The target was a NUDIX family hydrolase from Lacticaseibacillus, or possibly one domain of it: MVEEKPIAQQRLFTGHLVAVDELTVKLDNQQTAKREIVRAHPAAGVLALKDQRALFVSQFRSTVGQMTLEIPAGKIAPGEMPLAAAQRELNEETGMQARDWQPLASYFQSLGFSDATMALFLARHVTTAEHHLDQDADEFVQHRWLTLSEAQQAVDDGQICDSKTLLALLYWQLQEGNYGRG

The starting design was a 63-residue minibinder: MSRTEQQAMFLALAFALSAWQKAKKQGKKINLIELAARIVEVVEESDDPNEAANKVVEERMKS

Folding the sequences together gives this model.
């Protein structure tokens, strides 16, 4: 019986991308505690596979002060289904579309302080989309197709360093082994 | 993928990341993704996932 019962909530910060709340909870021993929660939008991402390669985007991440390689991903808009967000982000960031989609994983990104979720999808039969918005041109020119071996090298070099991309690569590695077995 | 399969993958990444970082400090090269994949395979068949994962790491680190 270690459930924490919320009894008060106060907004500490409201930013452009995230908000921070302070939650006051009652513990089983009747004492109270404070919990800081980062409120962030849910996100969707996609492992897009074509011709033994996967699609990555290169971007600068100010949070770590370096360029990274990541699978395409972005925020799910209010009222938008996770699959629709993954399809839109694939198009916006790379100019691509895909015919076959399946869910890969759904998880909390950092439960210790954030309620943000990540919904990952696998996409196959990837082709250039007929419509790519002009405002996404910089995202389009920053994409790269990598083989699994090249992606594994990018992990070793530190270019690939985020959880959604590592999970996608693990899934991809396992699929190569499963198909080889049978 | 199922919730059980997802849990095995996160477990495997945790063990593989720890081993990979330790290997780098020792000047050894290991392939993070291949190690994690091997751990998933062993963990999915084991009644004691943590012990199975540790054994895979120990064998790989001896190489």
């Amino acid at each position: 019986m270690v459930e924490e019962k919320p009894i008060a909530q106060q907004r500490l910060f409201t930013g452009h991308l995230v908000a921070v709340d302070e939650l006051t909870v009652k513990l089983d021993n009747q004492q109270t505690a404070k919990r800081e929660i980062v409120r962030a939008h849910p996100a969707a991402g996609v492992l897009a596979l074509k011709d033994q390669r996967a699609l990555f985007v290169s971007q600068f991440r100010s949070t770590v002060g370096q360029m990274t390689l990541e699978i395409p991903a972005g925020k799910i808009a209010p009222g938008e289904m996770p699959l629709a967000a993954a399809q839109r982000e694939l198009n916006e960031e790379t100019g691509m579309q895909a015919r076959d989609w399946q869910p890969l994983a759904s998880y909390f990104q950092s439960l210790g302080f954030s309620d943000a979720t990540m919904a990952l999808f696998l996409a196959r039969h990837v082709t250039t989309a007929e419509h790519h918005l002009d405002q996404d041109a910089d995202e389009f020119v920053q994409h790269r197709w990598l083989t699994l071996s090249e992606a594994q090298q990018a992990v070793d070099d530190g270019q690939i360093c985020d959880s959604k991309t590592l999970l996608a690569l693990l899934y991809w590695q396992l699929q190569e082994g499963n198909y080889g077995r049978g | 993928m199922s919730r059980t399969e997802q849990q095995a993958m996160f477990l495997a990444l945790a063990f593989a990341l720890s081993a990979w970082q330790k290997a780098k400090k020792q000047g050894k090269k290991i392939n993070l993704i291949e190690l994690a994949a091997r751990i998933v395979e062993v963990v999915e068949e084991s009644d004691d996932p943590n012990e199975a994962a540790n054994k895979v790491v120990e064998e790989r680190m001896k190489s």

The site combined a target strand, Leu104 to Tyr107, with a helical surface carrying the hydrophobic Val155, Leu166, Leu167, Leu169, Leu170 and Leu174 and the polar Gln152, Asp156 and Gln173. The binder met it with two helices, the loop between them and its N-terminus. All structures and binding outcomes described here came from computation, and none was measured.

## Trial 1: F10Y

Binder Phe10, in helix 1, lay against target Tyr107 and Leu167, and F10Y gave its ring a hydroxyl. The variant underperformed the starting design in silico and was dropped. Tyr10 kept both partners, and binder Gln6 gained contact with target Ala105. The hydroxyl may have been costly to bury in hydrophobic surroundings.

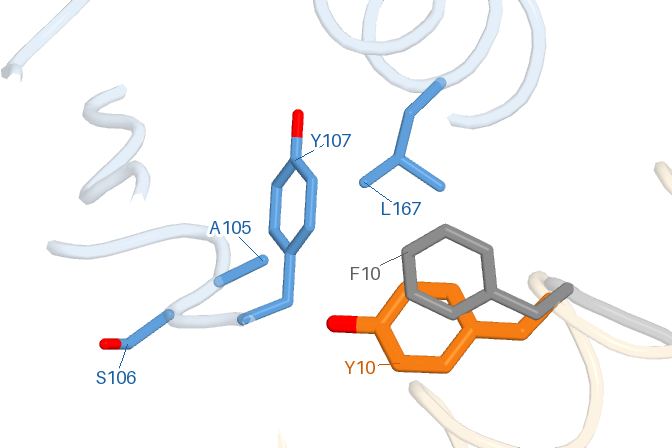
F10Y is shown with the old side chain gray, the new one orange, and target residues including Tyr107 and Leu167 blue. Throughout, dashed lines are the polar contacts of just the one model drawn; the text follows the consensus of the predictions, so the two can differ.

## Trial 2: L32Q

L32Q replaced a helix 2 leucine that touched target Val155. Predicted binding was stronger, making this the best design so far. Gln32 stayed against Val155 and formed backbone and side-chain hydrogen bonds to target Asp156, while binder Ile33 also reached Val155. Glutamine probably suited this border between hydrophobic and polar surface.

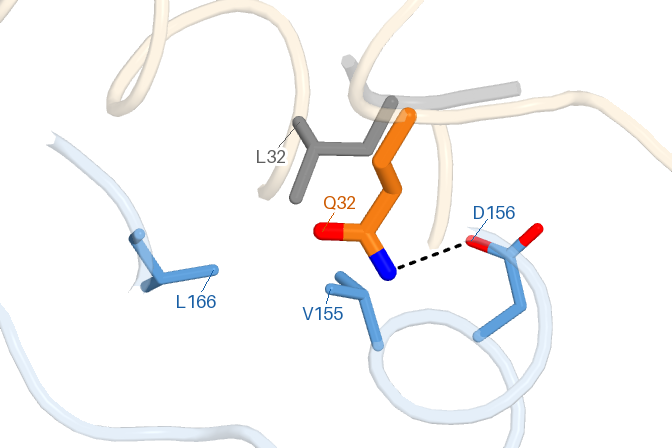
L32Q is shown with target Val155, Asp156 and Leu166.

## Trial 3: M9W and L13F

M9W and L13F enlarged two helix 1 residues. Met9 had contacted target Leu167, Leu170 and Tyr171, and Leu13 had contacted Leu166, Leu167 and Leu170. The pair scored far below the best design so far. The model could no longer place the binder reliably. The rigid rings may have crowded the interface, though neither was tested alone.

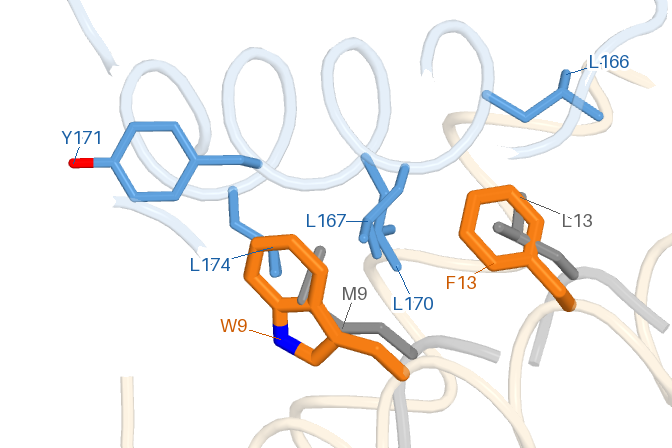
M9W and L13F are shown with target Leu166, Leu167, Leu170, Tyr171 and Leu174.

## Trial 4: A36V

Ala36, in binder helix 2, rested on target Leu170, and A36V added two methyl groups there. Predicted binding was much weaker. No dependable bound arrangement emerged, suggesting that there was too little room for a branched side chain.

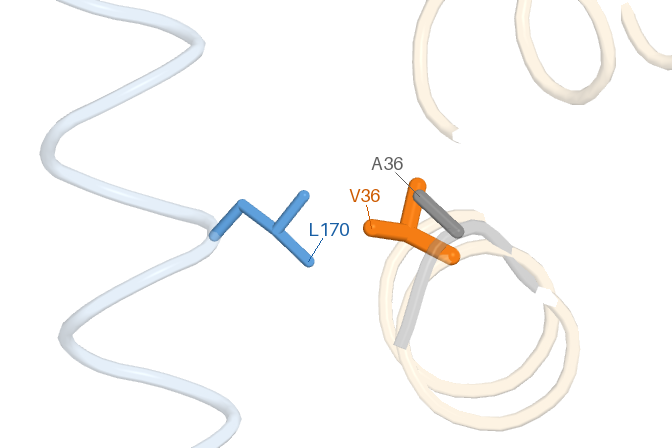
A36V, laid onto the earlier design's pose, is shown with target Leu170.

## Trial 5: Q6L and W20H

Q6L and W20H both altered helix 1. Gln6 had touched target Ala105 and hydrogen-bonded to the Ser106 backbone, while Trp20 had leaned on target Asp156. The variant outperformed the best design so far in silico, and both replacements were kept. Leu6 settled against target Tyr107 and Leu167, and His20 stayed on Asp156, adding a hydrogen bond to its backbone. The hydrophobic packing, the new bond or both could have helped.

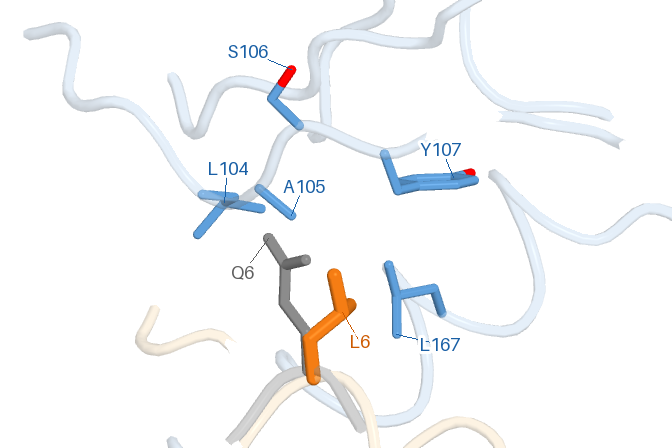
Q6L is shown with target Ala105, Ser106, Tyr107 and Leu167.

## Trial 6: I33Y

I33Y put an aromatic ring in helix 2, where Ile33 sat among target Gln152, Val155, Leu169 and Gln173. By the model, this variant was far less likely to bind. Its position on the target became uncertain, perhaps because tyrosine was too long for the space.

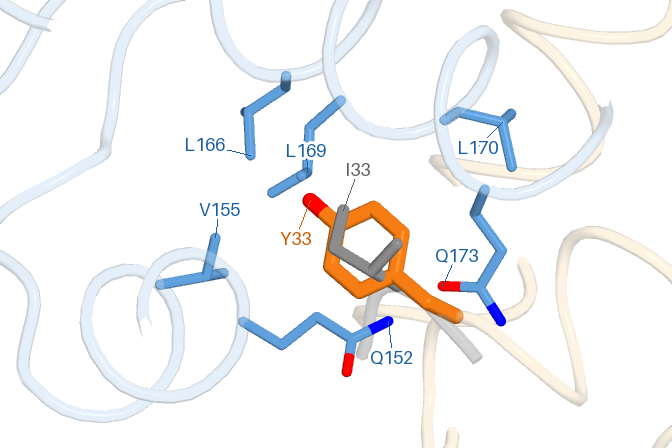
I33Y is shown with target Gln152, Val155, Leu169 and Gln173.

## Trial 7: F10S

F10S removed the binder ring that lay against target Tyr107 and Leu167. The design underperformed by a wide margin in silico. Ser10 made no lasting contact, although binder Met9 picked up target Leu174. Together with F10Y, this suggested that the position needed a large, wholly nonpolar side chain.

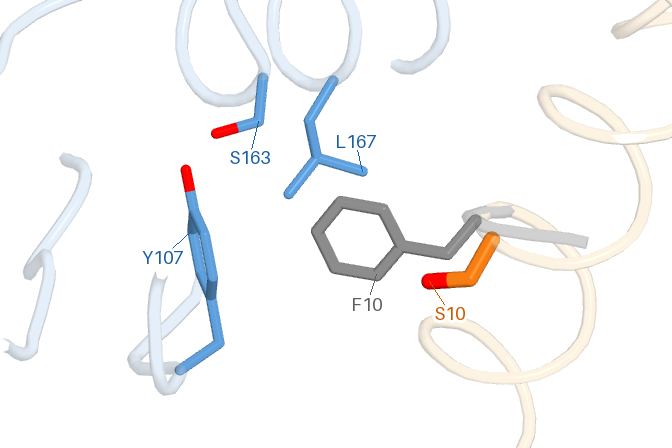
F10S is shown with target Tyr107, Ser163 and Leu167.

## Trial 8: K29Y

K29Y changed the binder's connecting loop. Lys29 had formed a salt bridge with target Asp156 at the start but by now had no consistent partner. The variant scored above the best design so far and took its place. Tyr29 lay against Asp156 and hydrogen-bonded to it, and binder Gln32 gained packing there too. The stiff ring may have presented a donor more steadily than flexible lysine.

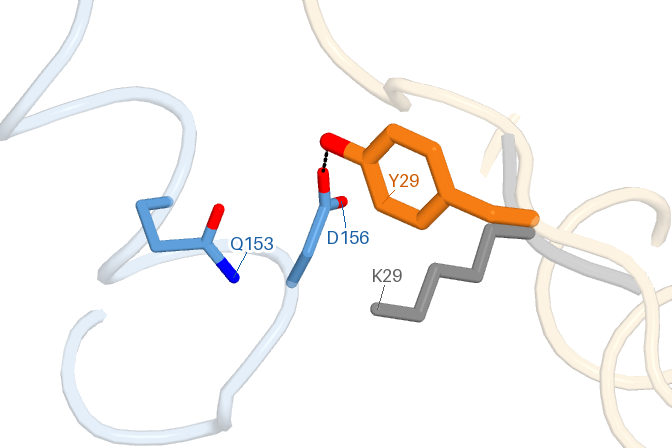
K29Y is shown with target Gln153 and Asp156.

## Trial 9: I33A and V40L

In helix 2, I33A shortened the side chain touching target Gln152, Val155, Leu169 and Gln173, and V40L lengthened one touching target Leu174. Predicted binding was far weaker. The model found no convincing complex. A cavity at position 33 or crowding at position 40 could have been responsible.

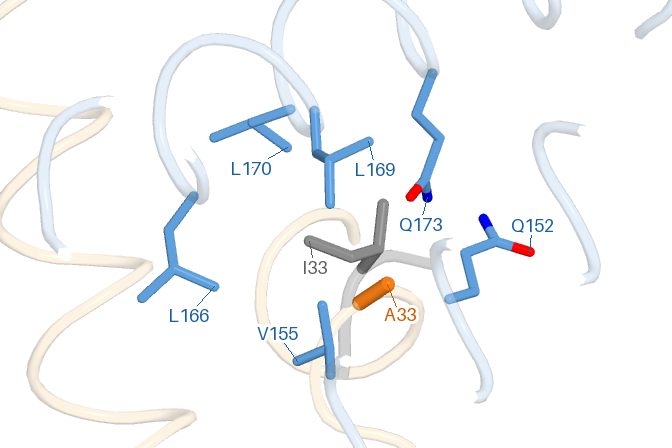
I33A is shown with target Gln152, Val155, Leu169 and Gln173.

## Trial 10: L17R and E44L

L17R in helix 1 and E44L in helix 2 replaced binder residues with no regular target contact. The pair outperformed the best design so far in silico and was carried forward. Neither Arg17 nor Leu44 engaged the target steadily, so the contacts did not explain the gain.

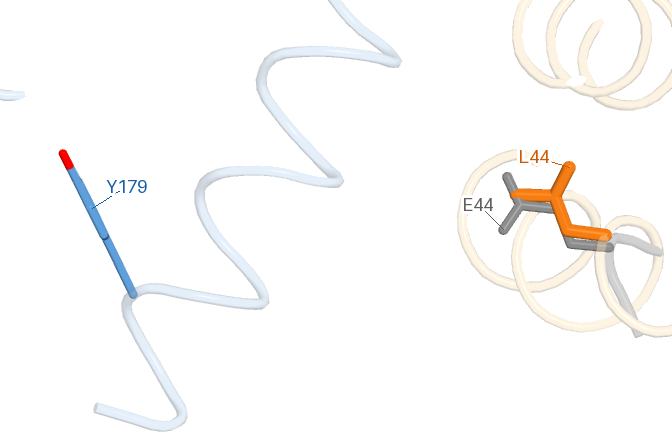
E44L is shown with target Tyr179.

## Trial 11: Q32P and I33L

Q32P and I33L changed neighbours in helix 2. Gln32 had touched target Val155 and hydrogen-bonded to Asp156, and Ile33 had met Gln152, Val155, Leu169 and Gln173. The model rated the variant less likely to bind. Leu33 kept the same partners, but Pro32 only grazed Val155 and lost Asp156. Binder Tyr29 also lost its hydrogen bond to Asp156, and His20 bonded to that residue's side chain instead of its backbone. Proline cannot donate hydrogen bonds and plausibly disturbed this network, although I33L may have contributed.

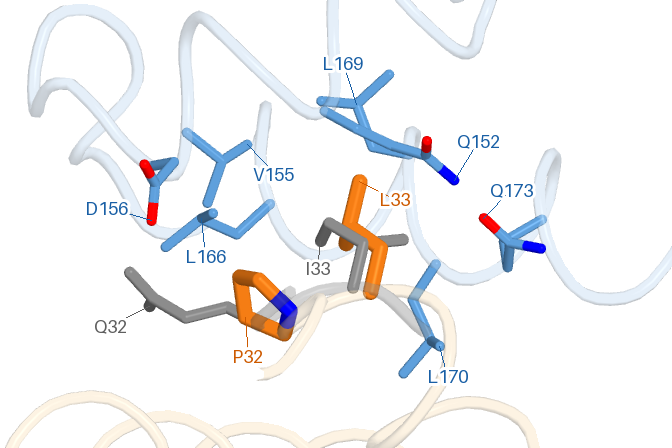
Q32P and I33L are shown with target Gln152, Val155, Asp156, Leu169 and Gln173.

## Trial 12: E41R

E41R reversed the charge of a helix 2 residue that just brushed target Leu174. Predicted binding was about the same, and Glu41 stayed. Arg41 lay against target Leu174 and Tyr179, but these apparently peripheral contacts brought no clear benefit.

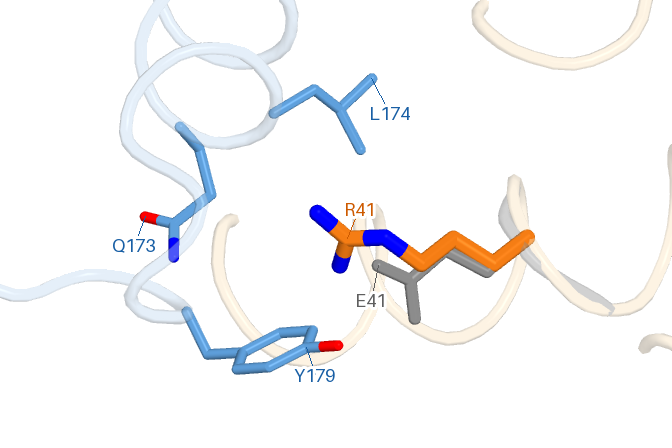
E41R is shown with target Gln173, Leu174 and Tyr179.

## Trial 13: L6R

L6R introduced a charge where binder Leu6 met target Tyr107 and Leu167. It scored roughly level with the best design so far and was not adopted. Arg6 retained only Tyr107, while binder Met1 gained target Ala105. Arginine's hydrocarbon stem may have partly stood in for leucine.

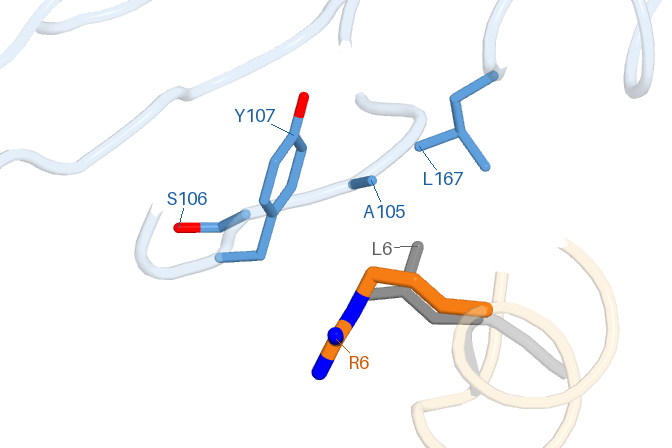
L6R is shown with target Ala105, Ser106, Tyr107 and Leu167.

## Trial 14: A12G

A12G removed a helix 1 methyl group that had no persistent target contact. Predicted binding hardly changed, and Ala12 remained. Gly12 likewise stayed clear of the target, and any loosening of the helix seemed to be tolerated.

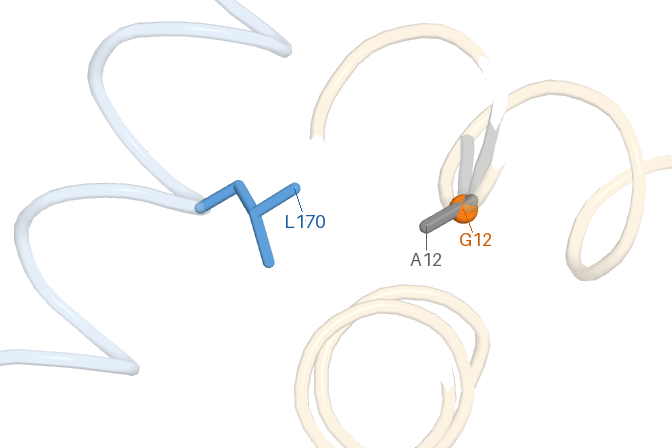
A12G is shown with target Leu170.

## Trial 15: M1F and I30H

M1F replaced the binder's first residue, which lay against target Leu104 and shared a backbone hydrogen bond with it. I30H replaced a loop residue that skimmed target Asp156. The pair underperformed in silico. Phe1 kept the hydrogen bond but packed against target Ala105 and Tyr171 instead, while His30 remained marginal. Losing the Leu104 packing may have mattered, but the replacements were not separated.

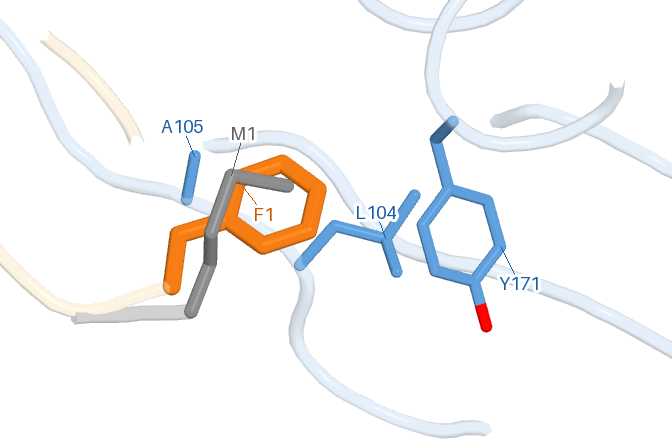
M1F is shown with target Leu104, Ala105 and Tyr171.

## Trial 16: I30L and A36S

I30L altered the loop residue that skimmed target Asp156, and A36S the helix 2 alanine on target Leu170. By the model, binding was about as likely as before, and neither was kept. Both new residues preserved the old contacts. Serine was probably small enough to fit where valine had not.

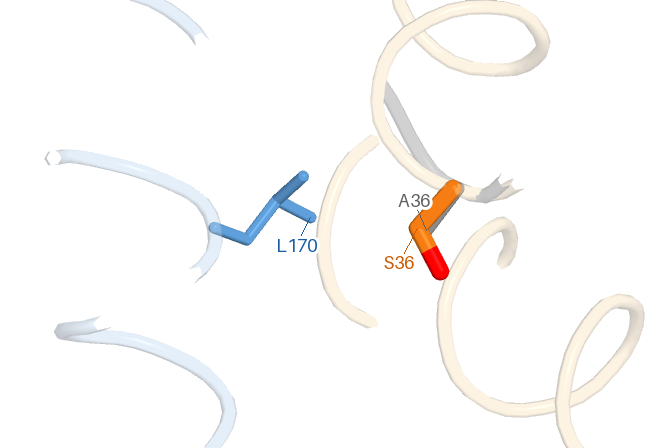
A36S is shown with target Leu170.

## Trial 17: Q32I and E41H

Q32I replaced the binder glutamine that touched target Val155 and hydrogen-bonded to Asp156, and E41H the glutamate that brushed target Leu174. The variant scored on a par with the best design so far, which stood. Ile32 kept Val155 and the backbone hydrogen bond but lost the side-chain bond. His41 contacted target Leu174 and Arg181, hydrogen-bonding to the latter. A loss and a gain may have cancelled, or both may have been small.

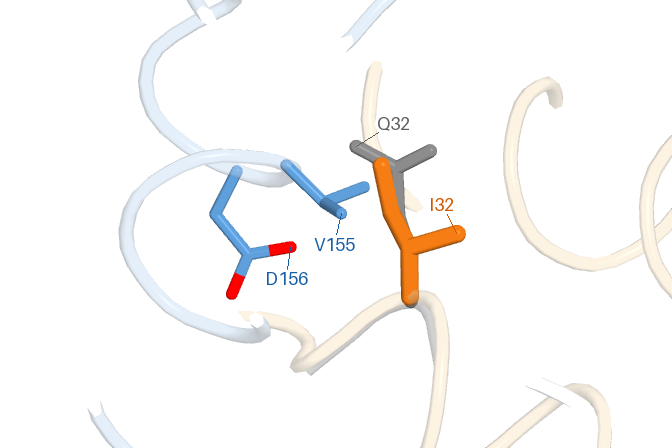
Q32I is shown with target Val155 and Asp156.

## The resulting design

The best design overall carried Q6L, L17R, W20H, K29Y, L32Q and E44L. Its interface was modelled with confidence, and its predicted binding was far stronger than that of the starting design.

Its sequence was: MSRTELQAMFLALAFARSAHQKAKKQGKYINQIELAARIVEVVLESDDPNEAANKVVEERMKS

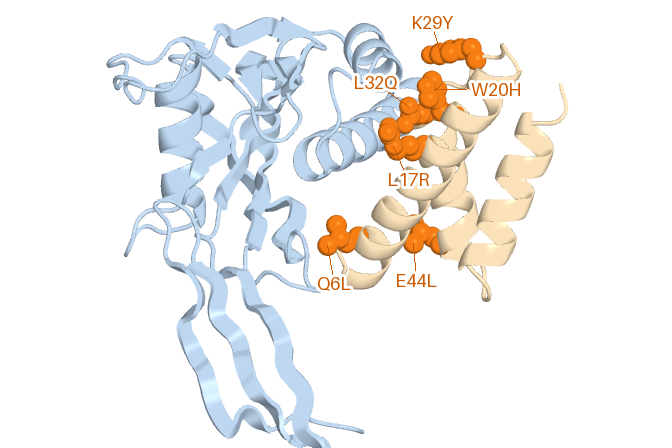
The whole complex is shown with the target pale blue, the binder pale orange and the side chains that differ from the start as orange spheres.

The predictions favored a closely fitted hydrophobic core, with binder Met9, Phe10, Leu13, Ile33, Ala36, Ala37 and Val40 covering the target's leucine-rich surface. Position 10 did best with phenylalanine, position 33 with a medium-sized aliphatic side chain, and position 36 with a very small one. Along the target strand, the preferred design had Met1 on Leu104, and position 6 accepted leucine or arginine against Tyr107.

Around target Asp156, the predictions favored side chains able both to pack and to donate hydrogen bonds, as binder His20, Tyr29 and Gln32 did. Arg17 and Leu44 were favored as a pair for unexplained reasons, and positions 12 and 41 tolerated the replacements tried. By the model, the changes to avoid were a hydroxyl-bearing residue at position 10, tyrosine at 33 and valine at 36. The pairs M9W with L13F, I33A with V40L, Q32P with I33L, and M1F with I30H were also disfavored.